# Nanobody mutations against a DUF600 family protein

Target, a DUF600 family protein: MQKQFEILNDICKIFYENLFKFDKIIYVYKFNPEEDWVGTRMTIFLNEEKIASNFSSEIKDRISNLSQKLHDEMQSHTGGDWRKFTLTINEERKAKTEFIYEIQSCMDEFKN

Starting nanobody, numbered sequentially along its chain: EVQLVESGGGLVQAGGSLRLSCVASGIINNDRYIAWYRQPPGNERDWVATIKGSKPRYADSVKGRFTVSRDNAKNTLYLQMNSLEPEDTATYYCWDPYHDIWGQGTLVTVSS

Folding the sequences together gives this model.
């Protein structure tokens, strides 16, 4: 419980350290352990438009690793096994999370 | 930093063959999925094939005609396309779902 909030804060901190200004961040992490894949997406809005993130693959890896750690921590304490996590951060740096427990489909979910 | 560049597209007659290449810059983890997608003119991107390590998967529409392979020494994925049909006309992309990185695409036109 306390540990999962620390992990969420660490994820948010990476966004804050690497974005000068934003209206909204939407980060998606989804995975399938049986098929052994991970998919992510990061959408950043500024001045009502999508902007490109300039995040390096190293920074993306840090966020992905923390997202998996969040899953493992939550599963160990609650028994829940979510397969998709969405993090939304607004301009006031207030974070919202959504967890989806349905098994995610391979590849079809990578359509635009 | 990971970047993906596709090549090998062109004009080919129905029944013909083409081989596409996807060259990765940076270190590609062989344990992660890399996917081929295509976008027909005026349509959304459709999944074509995925490879993890040396294990490929294919969309039903291309099974038996397309083969994906990997040359780790060259950091290159290949998509061998045989028995091409006009419906295969599309811009072909490779995609790293872990980093959410797309190549610029390569155009394949199949004429009757």
């Amino acid at each position: 419980m306390q540990k999962q909030f620390e992990i969420l804060n660490d994820i948010c901190k990476i966004f804050y350290e690497n974005l000068f200004k934003f209206d909204k961040i939407i980060y998606v992490y989804k995975f399938n352990p049986e098929e052994d894949w991970v998919g992510t997406r990061m959408t950043i809005f500024l001045n009502e438009e999508k902007i490109a993130s300039n995040f390096s693959s190293e920074i993306k890896d840090r966020i992905s690793n923390l997202s998996q750690k969040l899953h493992d921590e939550m599963q160990s304490h609650t028994g829940g096994d979510w397969r998709k996590f969405t993090l939304t951060i607004n301009e006031e740096r207030k974070a919202k999370t959504e967890f989806i427990y349905e098994i995610q489909s391979c590849m079809d979910e990578f359509k635009n | 930093e990971v970047q993906l560049v596709e090549s090998g597209g062109g004009l080919v007659q129905a029944g013909g063959s083409l081989r596409l290449s996807c060259v990765a810059s940076g270190i590609i983890n062989n344990d992660r999925y890399i996917a081929w997608y295509r976008q027909p003119p005026g349509n959304e991107r459709d999944w074509v094939a995925t490879i993890k390590g040396s294990k490929p998967r294919y969309a039903d529409s291309v099974k038996g005609r397309f083969t994906v392979s990997r040359d780790n020494a060259k950091n290159t994925l290949y998509l061998q396309m045989n028995s091409l049909e006009p419906e295969d006309t599309a811009t072909y992309y490779c995609w790293d779902p872990y980093h959410d990185i797309w190549g610029q695409g390569t155009l394949v036109t199949v004429s009757s």

All structures and binding effects described here are computed, and none has been measured.

## Round 1: R57E and Y98F

Combining R57E in CDR2 with Y98F in CDR3 is computed to be strongly unfavorable. In the starting design, our first template, binder Arg57 forms a salt bridge with target Glu35. Binder Tyr98 rests against target Val38 and Ser64, while its backbone hydrogen-bonds to target Thr40.

The variant cannot be placed reliably on the target, so its contacts are unknown. Putting an acid opposite Glu35 could turn attraction into repulsion, but that effect cannot be separated from the loss of the tyrosine hydroxyl.

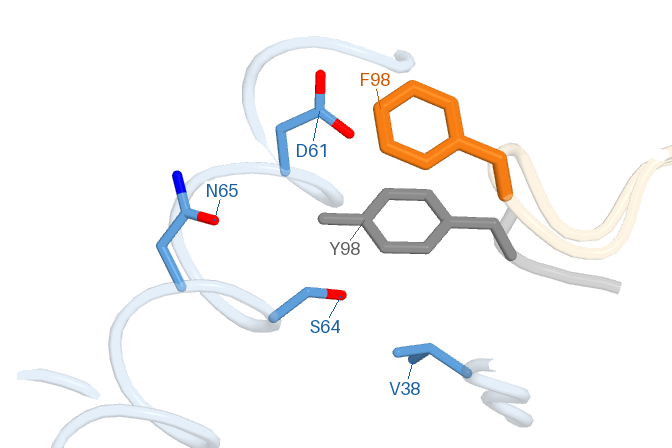
Y98F, overlaid on the template's pose, beside target Val38, Asp61, Ser64 and Asn65, with the old side chain gray, the new one orange and target residues blue. Each close-up shows one of several predicted models, with close polar atoms joined by dashes; only those that persist from model to model count as bonds in the text.

## Round 2: I101R

With I101R in CDR3, predicted affinity decreases sharply. Binder Ile101 only grazes target Lys60, and the arginine variant has no dependable binding geometry. A positive charge near that lysine may be repulsive, although there are no new contacts to check this against.

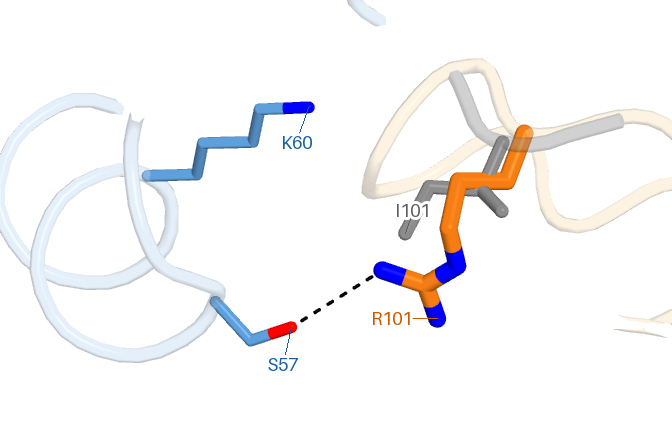
I101R near target Ser57 and Lys60.

## Round 3: K52Y

K52Y in CDR2 gives a large predicted loss. Binder Lys52 lies against target Asp36 and forms a salt bridge with it. The variant's position on the target is again uncertain. Tyrosine is bulky and neutral, so the missing charge pair is a plausible cause.

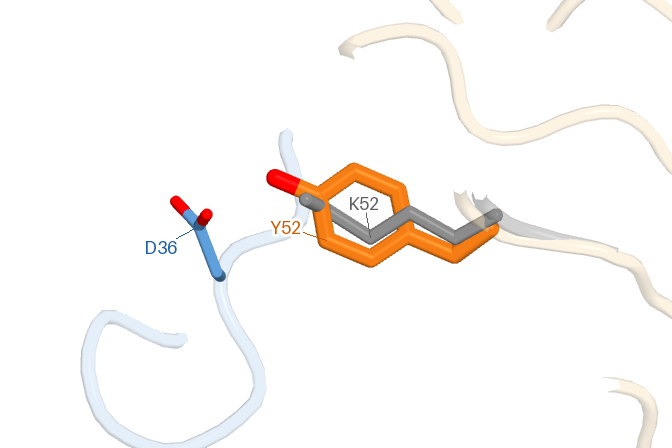
K52Y, overlaid on the template's pose, next to target Asp36.

## Round 4: Y33L

Y33L in CDR1 is computed to be favorable. Binder Tyr33 touches target Trp37 and Met107, whereas leucine keeps only the tryptophan. A shorter contact list does not itself explain a gain, but a compact, nonpolar side chain may sit more comfortably against the indole ring. The Leu33 variant becomes the template.

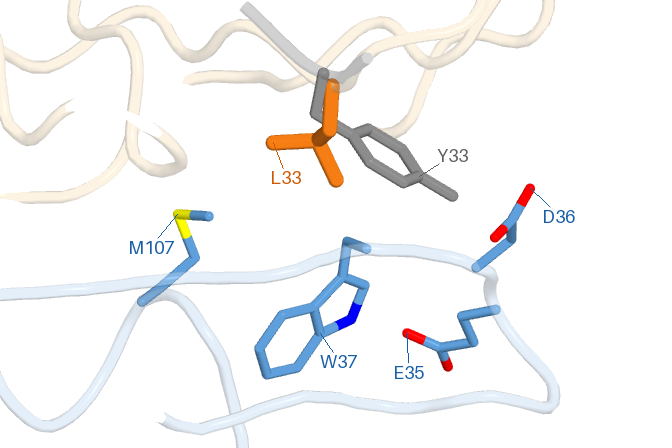
Y33L among target Glu35, Asp36, Trp37 and Met107.

## Round 5: R57Y

Computed binding goes down steeply with R57Y. Binder residue 57 exchanges its salt bridge to target Glu35 for contact with target Met107. Binder Tyr37 loses its hold on that methionine, including a hydrogen bond to its backbone, and binder Lys52 no longer nestles against target Asp36.

Binder Leu33 does reach target Cys106 and Phe110, but binder Asp31 comes close to the like-charged target Asp36. The added nonpolar contact appears to be poor compensation for disturbed charge pairing. The template keeps Arg57.

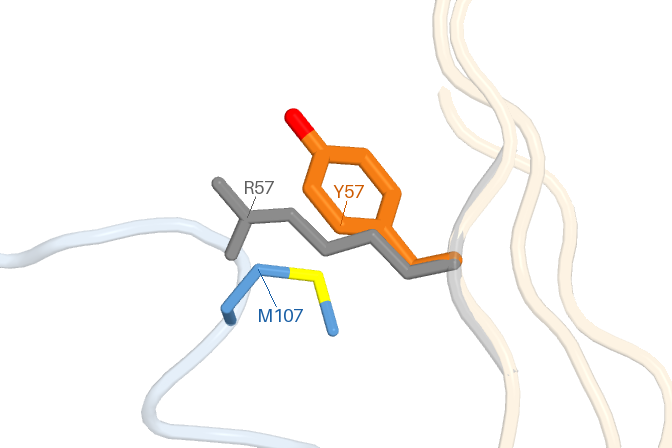
R57Y beside target Met107, with the old binder overlaid on the new pose.

## Round 6: N29V

N29V in CDR1 brings a predicted gain. Neither asparagine nor valine makes lasting contact with the target from this position, but binder Lys52 acquires a hydrogen bond to the backbone of target Asp36. Any benefit is probably indirect, perhaps through the shape of CDR1. The template now carries Val29 and Leu33.

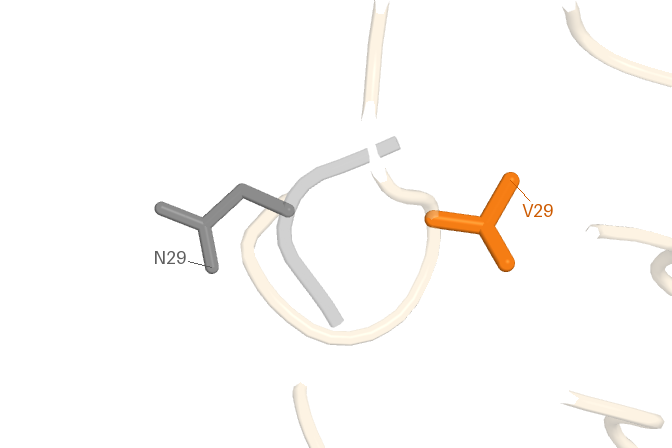
N29V, with the old binder overlaid on the new pose and no target residue near enough to draw.

## Round 7: P97N and H99Y

Together, P97N and H99Y in CDR3 leave predicted affinity essentially unchanged. Binder Pro97 has a main-chain hydrogen bond with target Thr40 and touches target Cys106. Asparagine instead hydrogen-bonds to target Arg41 and the backbone of target Val38.

Binder His99 lies along target Ser57 and Lys60 on a helix, hydrogen-bonding to Asp61 and, through its own backbone, to Lys60. Tyrosine preserves all of this and also leans on Asp61. Elsewhere, binder Tyr98 gains hydrogen bonds to target Thr40 and Asp61, while binder Asp100 loses its salt bridge to target Arg41. Gains and losses may cancel, and neither mutation is carried forward from this round.

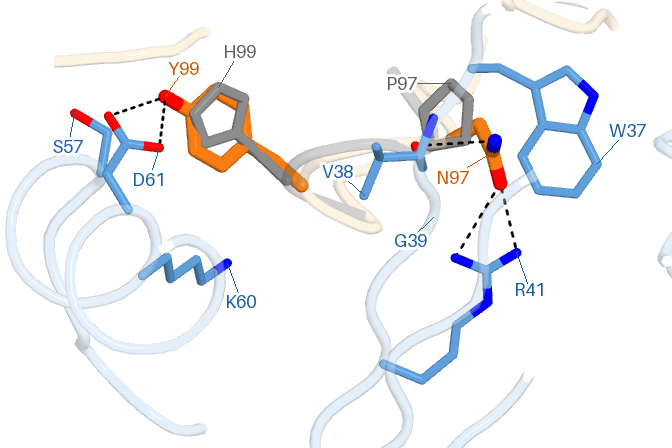
P97N and H99Y with target Trp37, Val38, Gly39, Arg41, Ser57, Lys60 and Asp61.

## Round 8: R57Y

On the template containing Val29, R57Y is computed to be highly unfavorable. Tyrosine again abandons target Glu35 for target Met107. Binder Lys52 gains a hydrogen bond to the Glu35 backbone but loses its contacts with target Asp36, salt bridge included. Seen in two backgrounds, this pattern suggests that Arg57 both supplies a charge pair and helps hold CDR2 where Lys52 can engage Asp36.

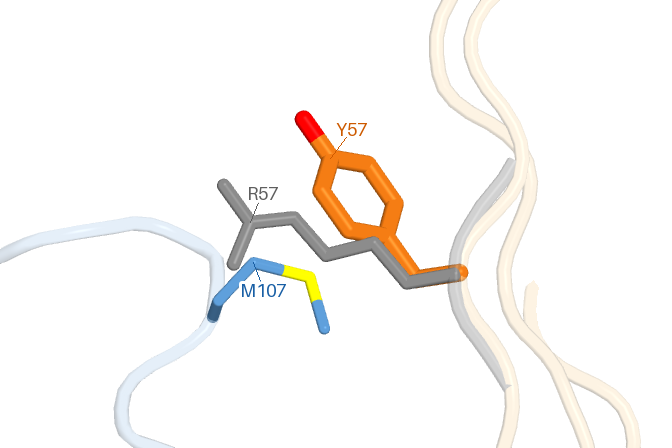
R57Y and target Met107, with the old binder superposed on the new pose.

## Round 9: L33Y

Predicted affinity decreases when L33Y restores the original residue. Both side chains touch target Trp37, and the variant loses a contact between binder Val2 and target Ser57. These contacts explain little, but the result agrees with round 4, and Leu33 stays.

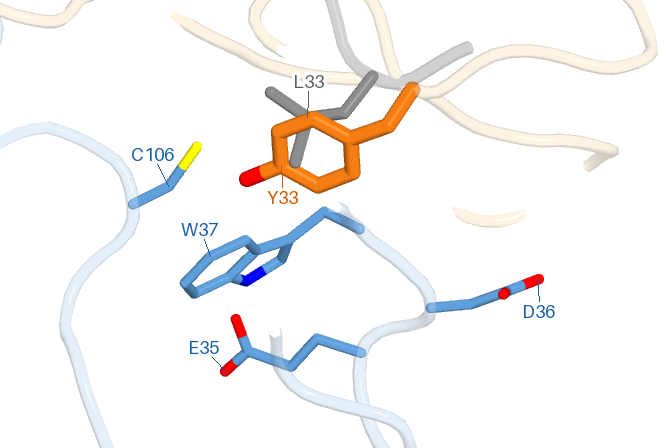
L33Y among target Glu35, Asp36, Trp37 and Cys106.

## Round 10: P97N

P97N alone produces a large predicted loss. Asparagine retains the main-chain hydrogen bond with target Thr40 but gives up proline's contact with target Cys106. New contacts elsewhere, such as binder Ala35 with target Phe110 and binder Trp95 with target Arg41, do not make up the difference.

Proline's ring restricts the backbone and may hold CDR3 in a shape that suits the target strand. Since the same mutation is roughly neutral alongside H99Y in round 7, Tyr99 appears to offset its cost. The template keeps Pro97.

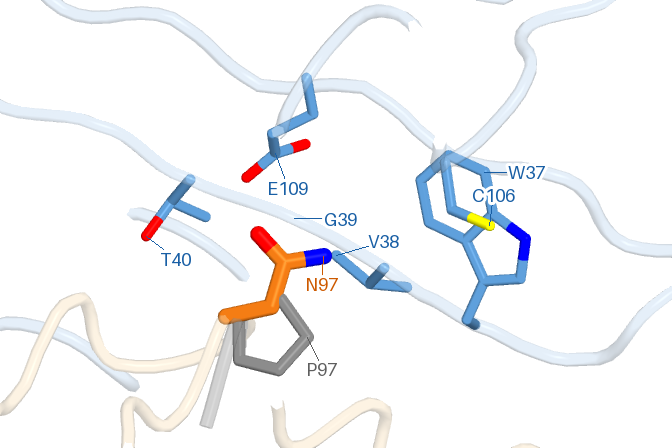
P97N near target Trp37, Val38, Gly39, Thr40, Cys106 and Glu109.

## Round 11: Y98S

Computed binding holds about level with Y98S. Serine loses tyrosine's contact with target Ser64, but still touches target Val38, keeps the backbone hydrogen bond to target Thr40 and adds a main-chain bond with Val38. The ring thus seems dispensable in this template, perhaps because backbone pairing can stand in for it. With no clear gain, Tyr98 remains.

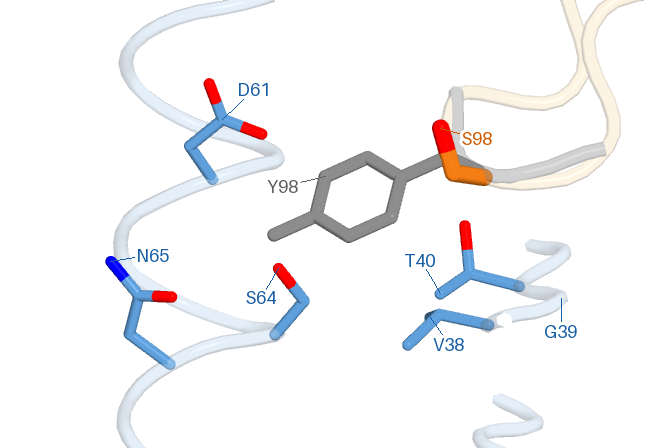
Y98S with target Val38, Gly39, Thr40, Asp61, Ser64 and Asn65.

## Round 12: Y98W

For Y98W, computed binding goes down substantially. Tryptophan maintains tyrosine's contacts, extends to target Asn65 and adds hydrogen bonds with target Asp61 and Ser64. The richer contacts do not account for the outcome. Given that serine is tolerated, one possibility is that the larger ring fits between the target's strand and helix only with strain.

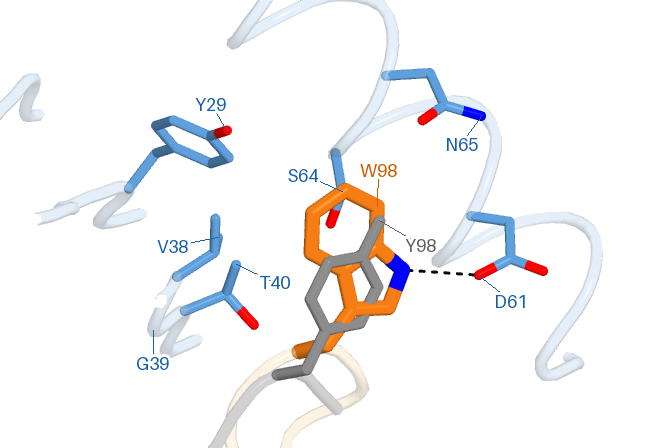
Y98W among target Tyr29, Val38, Gly39, Thr40, Asp61, Ser64 and Asn65.

## Round 13: L33V and H99L

The pairing of L33V with H99L results in a severe predicted loss. Binder Val33 still touches target Trp37, but Leu99 keeps none of histidine's contacts with target Ser57, Lys60 and Asp61. The nanobody settles differently: its N-terminus leaves target Ser57, and its framework Tyr37 meets target Glu35, Trp37 and Cys106.

Leucine's side chain cannot hydrogen-bond to Asp61, which may help release the helix, though this round cannot apportion the loss between the mutations.

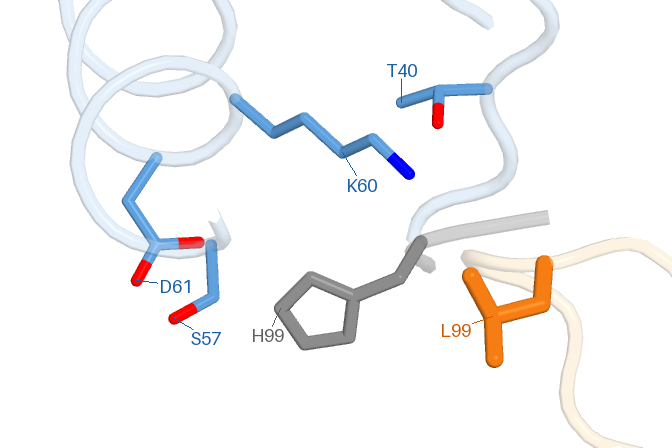
H99L near target Thr40, Ser57, Lys60 and Asp61.

## Round 14: N30E and H99Y

Predicted affinity increases with N30E in CDR1 and H99Y in CDR3. Binder residue 30 has no persistent target contact before or after. Binder Tyr99 retains histidine's interactions with the helix and adds close contact with target Asp61. Its neighbor Tyr98 gains hydrogen bonds to target Asp61 and Ser64, while binder Glu1 and Val2 let go of target Ser57.

Tyrosine offers both a broad ring and a hydrogen-bond donor, which suits this polar helix face. Rounds 7 and 10 also point to a benefit from Tyr99, but a contribution from Glu30 cannot be excluded. Both mutations enter the template.

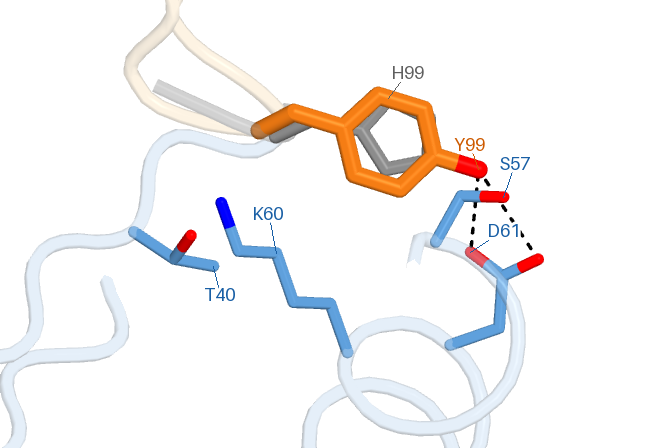
H99Y beside target Thr40, Ser57, Lys60 and Asp61.

## Round 15: L33V

On its own, L33V is computed to be unfavorable. Valine keeps the contact with target Trp37, while binder Lys52 loses its hydrogen bond to the backbone of target Asp36. Valine is shorter than leucine and tyrosine is larger, so leucine may offer the best-matched size and shape of the three. Leu33 is retained.

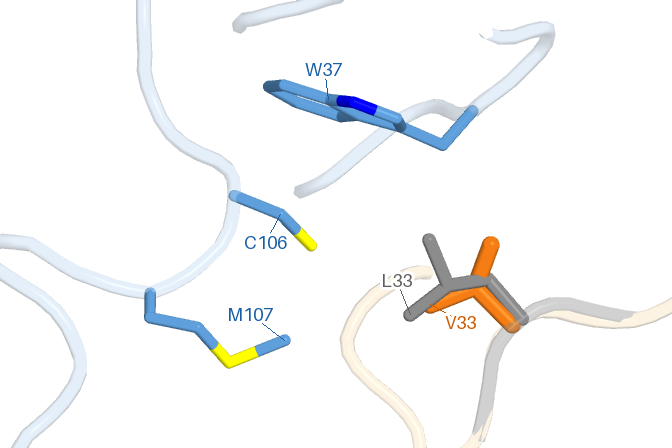
L33V with target Trp37, Cys106 and Met107.

## Round 16: Y99Q

Y99Q leads to a large predicted loss. Where binder Tyr99 covers target Ser57, Lys60 and Asp61, glutamine merely brushes Lys60. The nanobody moves, and binder Pro97 parts from target Cys106. Glutamine can donate hydrogen bonds, so polarity alone seems insufficient. Taken with the histidine and leucine variants, this suggests a preference for a flat ring bearing a polar group.

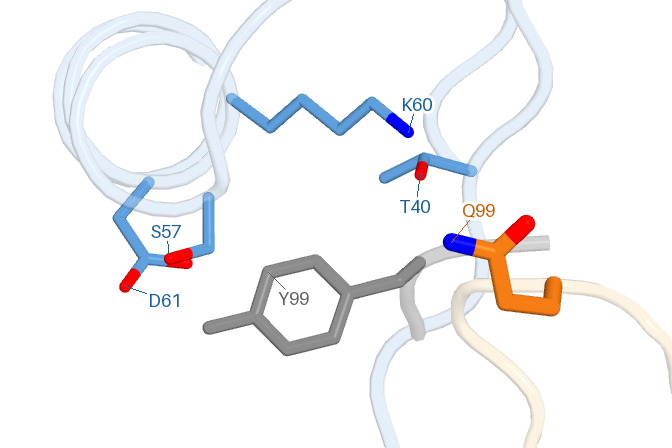
Y99Q near target Thr40, Ser57, Lys60 and Asp61.

## The final design

The best design is the round 14 template, carrying N29V, N30E, Y33L and H99Y. Its predicted binding is far better than the starting nanobody's, and its interface is modelled with confidence.

Final sequence: EVQLVESGGGLVQAGGSLRLSCVASGIIVEDRLIAWYRQPPGNERDWVATIKGSKPRYADSVKGRFTVSRDNAKNTLYLQMNSLEPEDTATYYCWDPYYDIWGQGTLVTVSS

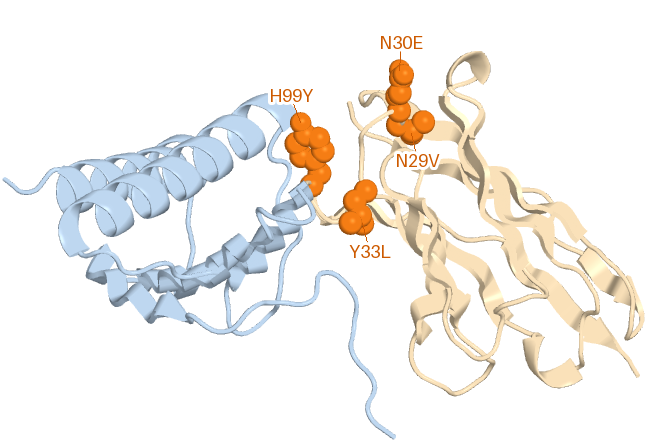
The final complex, with the target pale blue, the binder pale orange and side chains that differ from the start shown as orange spheres.

## What this target wants from a binder

The predictions favor positive charge in CDR2, with binder Lys52 paired to target Asp36 and binder Arg57 to target Glu35. Next to these, binder position 33 does best with a medium-sized aliphatic residue, leucine, against target Trp37. Binder Ala35, Trp47 and Thr50 surround target Met107, although none of them is varied here.

In CDR3, the predictions favor proline at 97, pairing its backbone with target Thr40 and touching target Cys106. Position 98 accepts tyrosine or, in the template tested, serine beside target Val38. Position 99 appears to need a polar aromatic residue, with tyrosine in the best design, against target Ser57, Lys60 and Asp61. Binder Asp100, also unvaried, supplies a salt bridge to target Arg41. Away from direct contact, Val29 is computed to help, while Glu30 is supported only in combination with Tyr99.

The predictions argue against removing either CDR2 charge, placing arginine at 101, or using tyrosine or valine at 33. They also disfavor asparagine at 97 on its own, tryptophan at 98 and giving up the ring at 99. Extra contacts alone are an unreliable guide to predicted binding on this surface.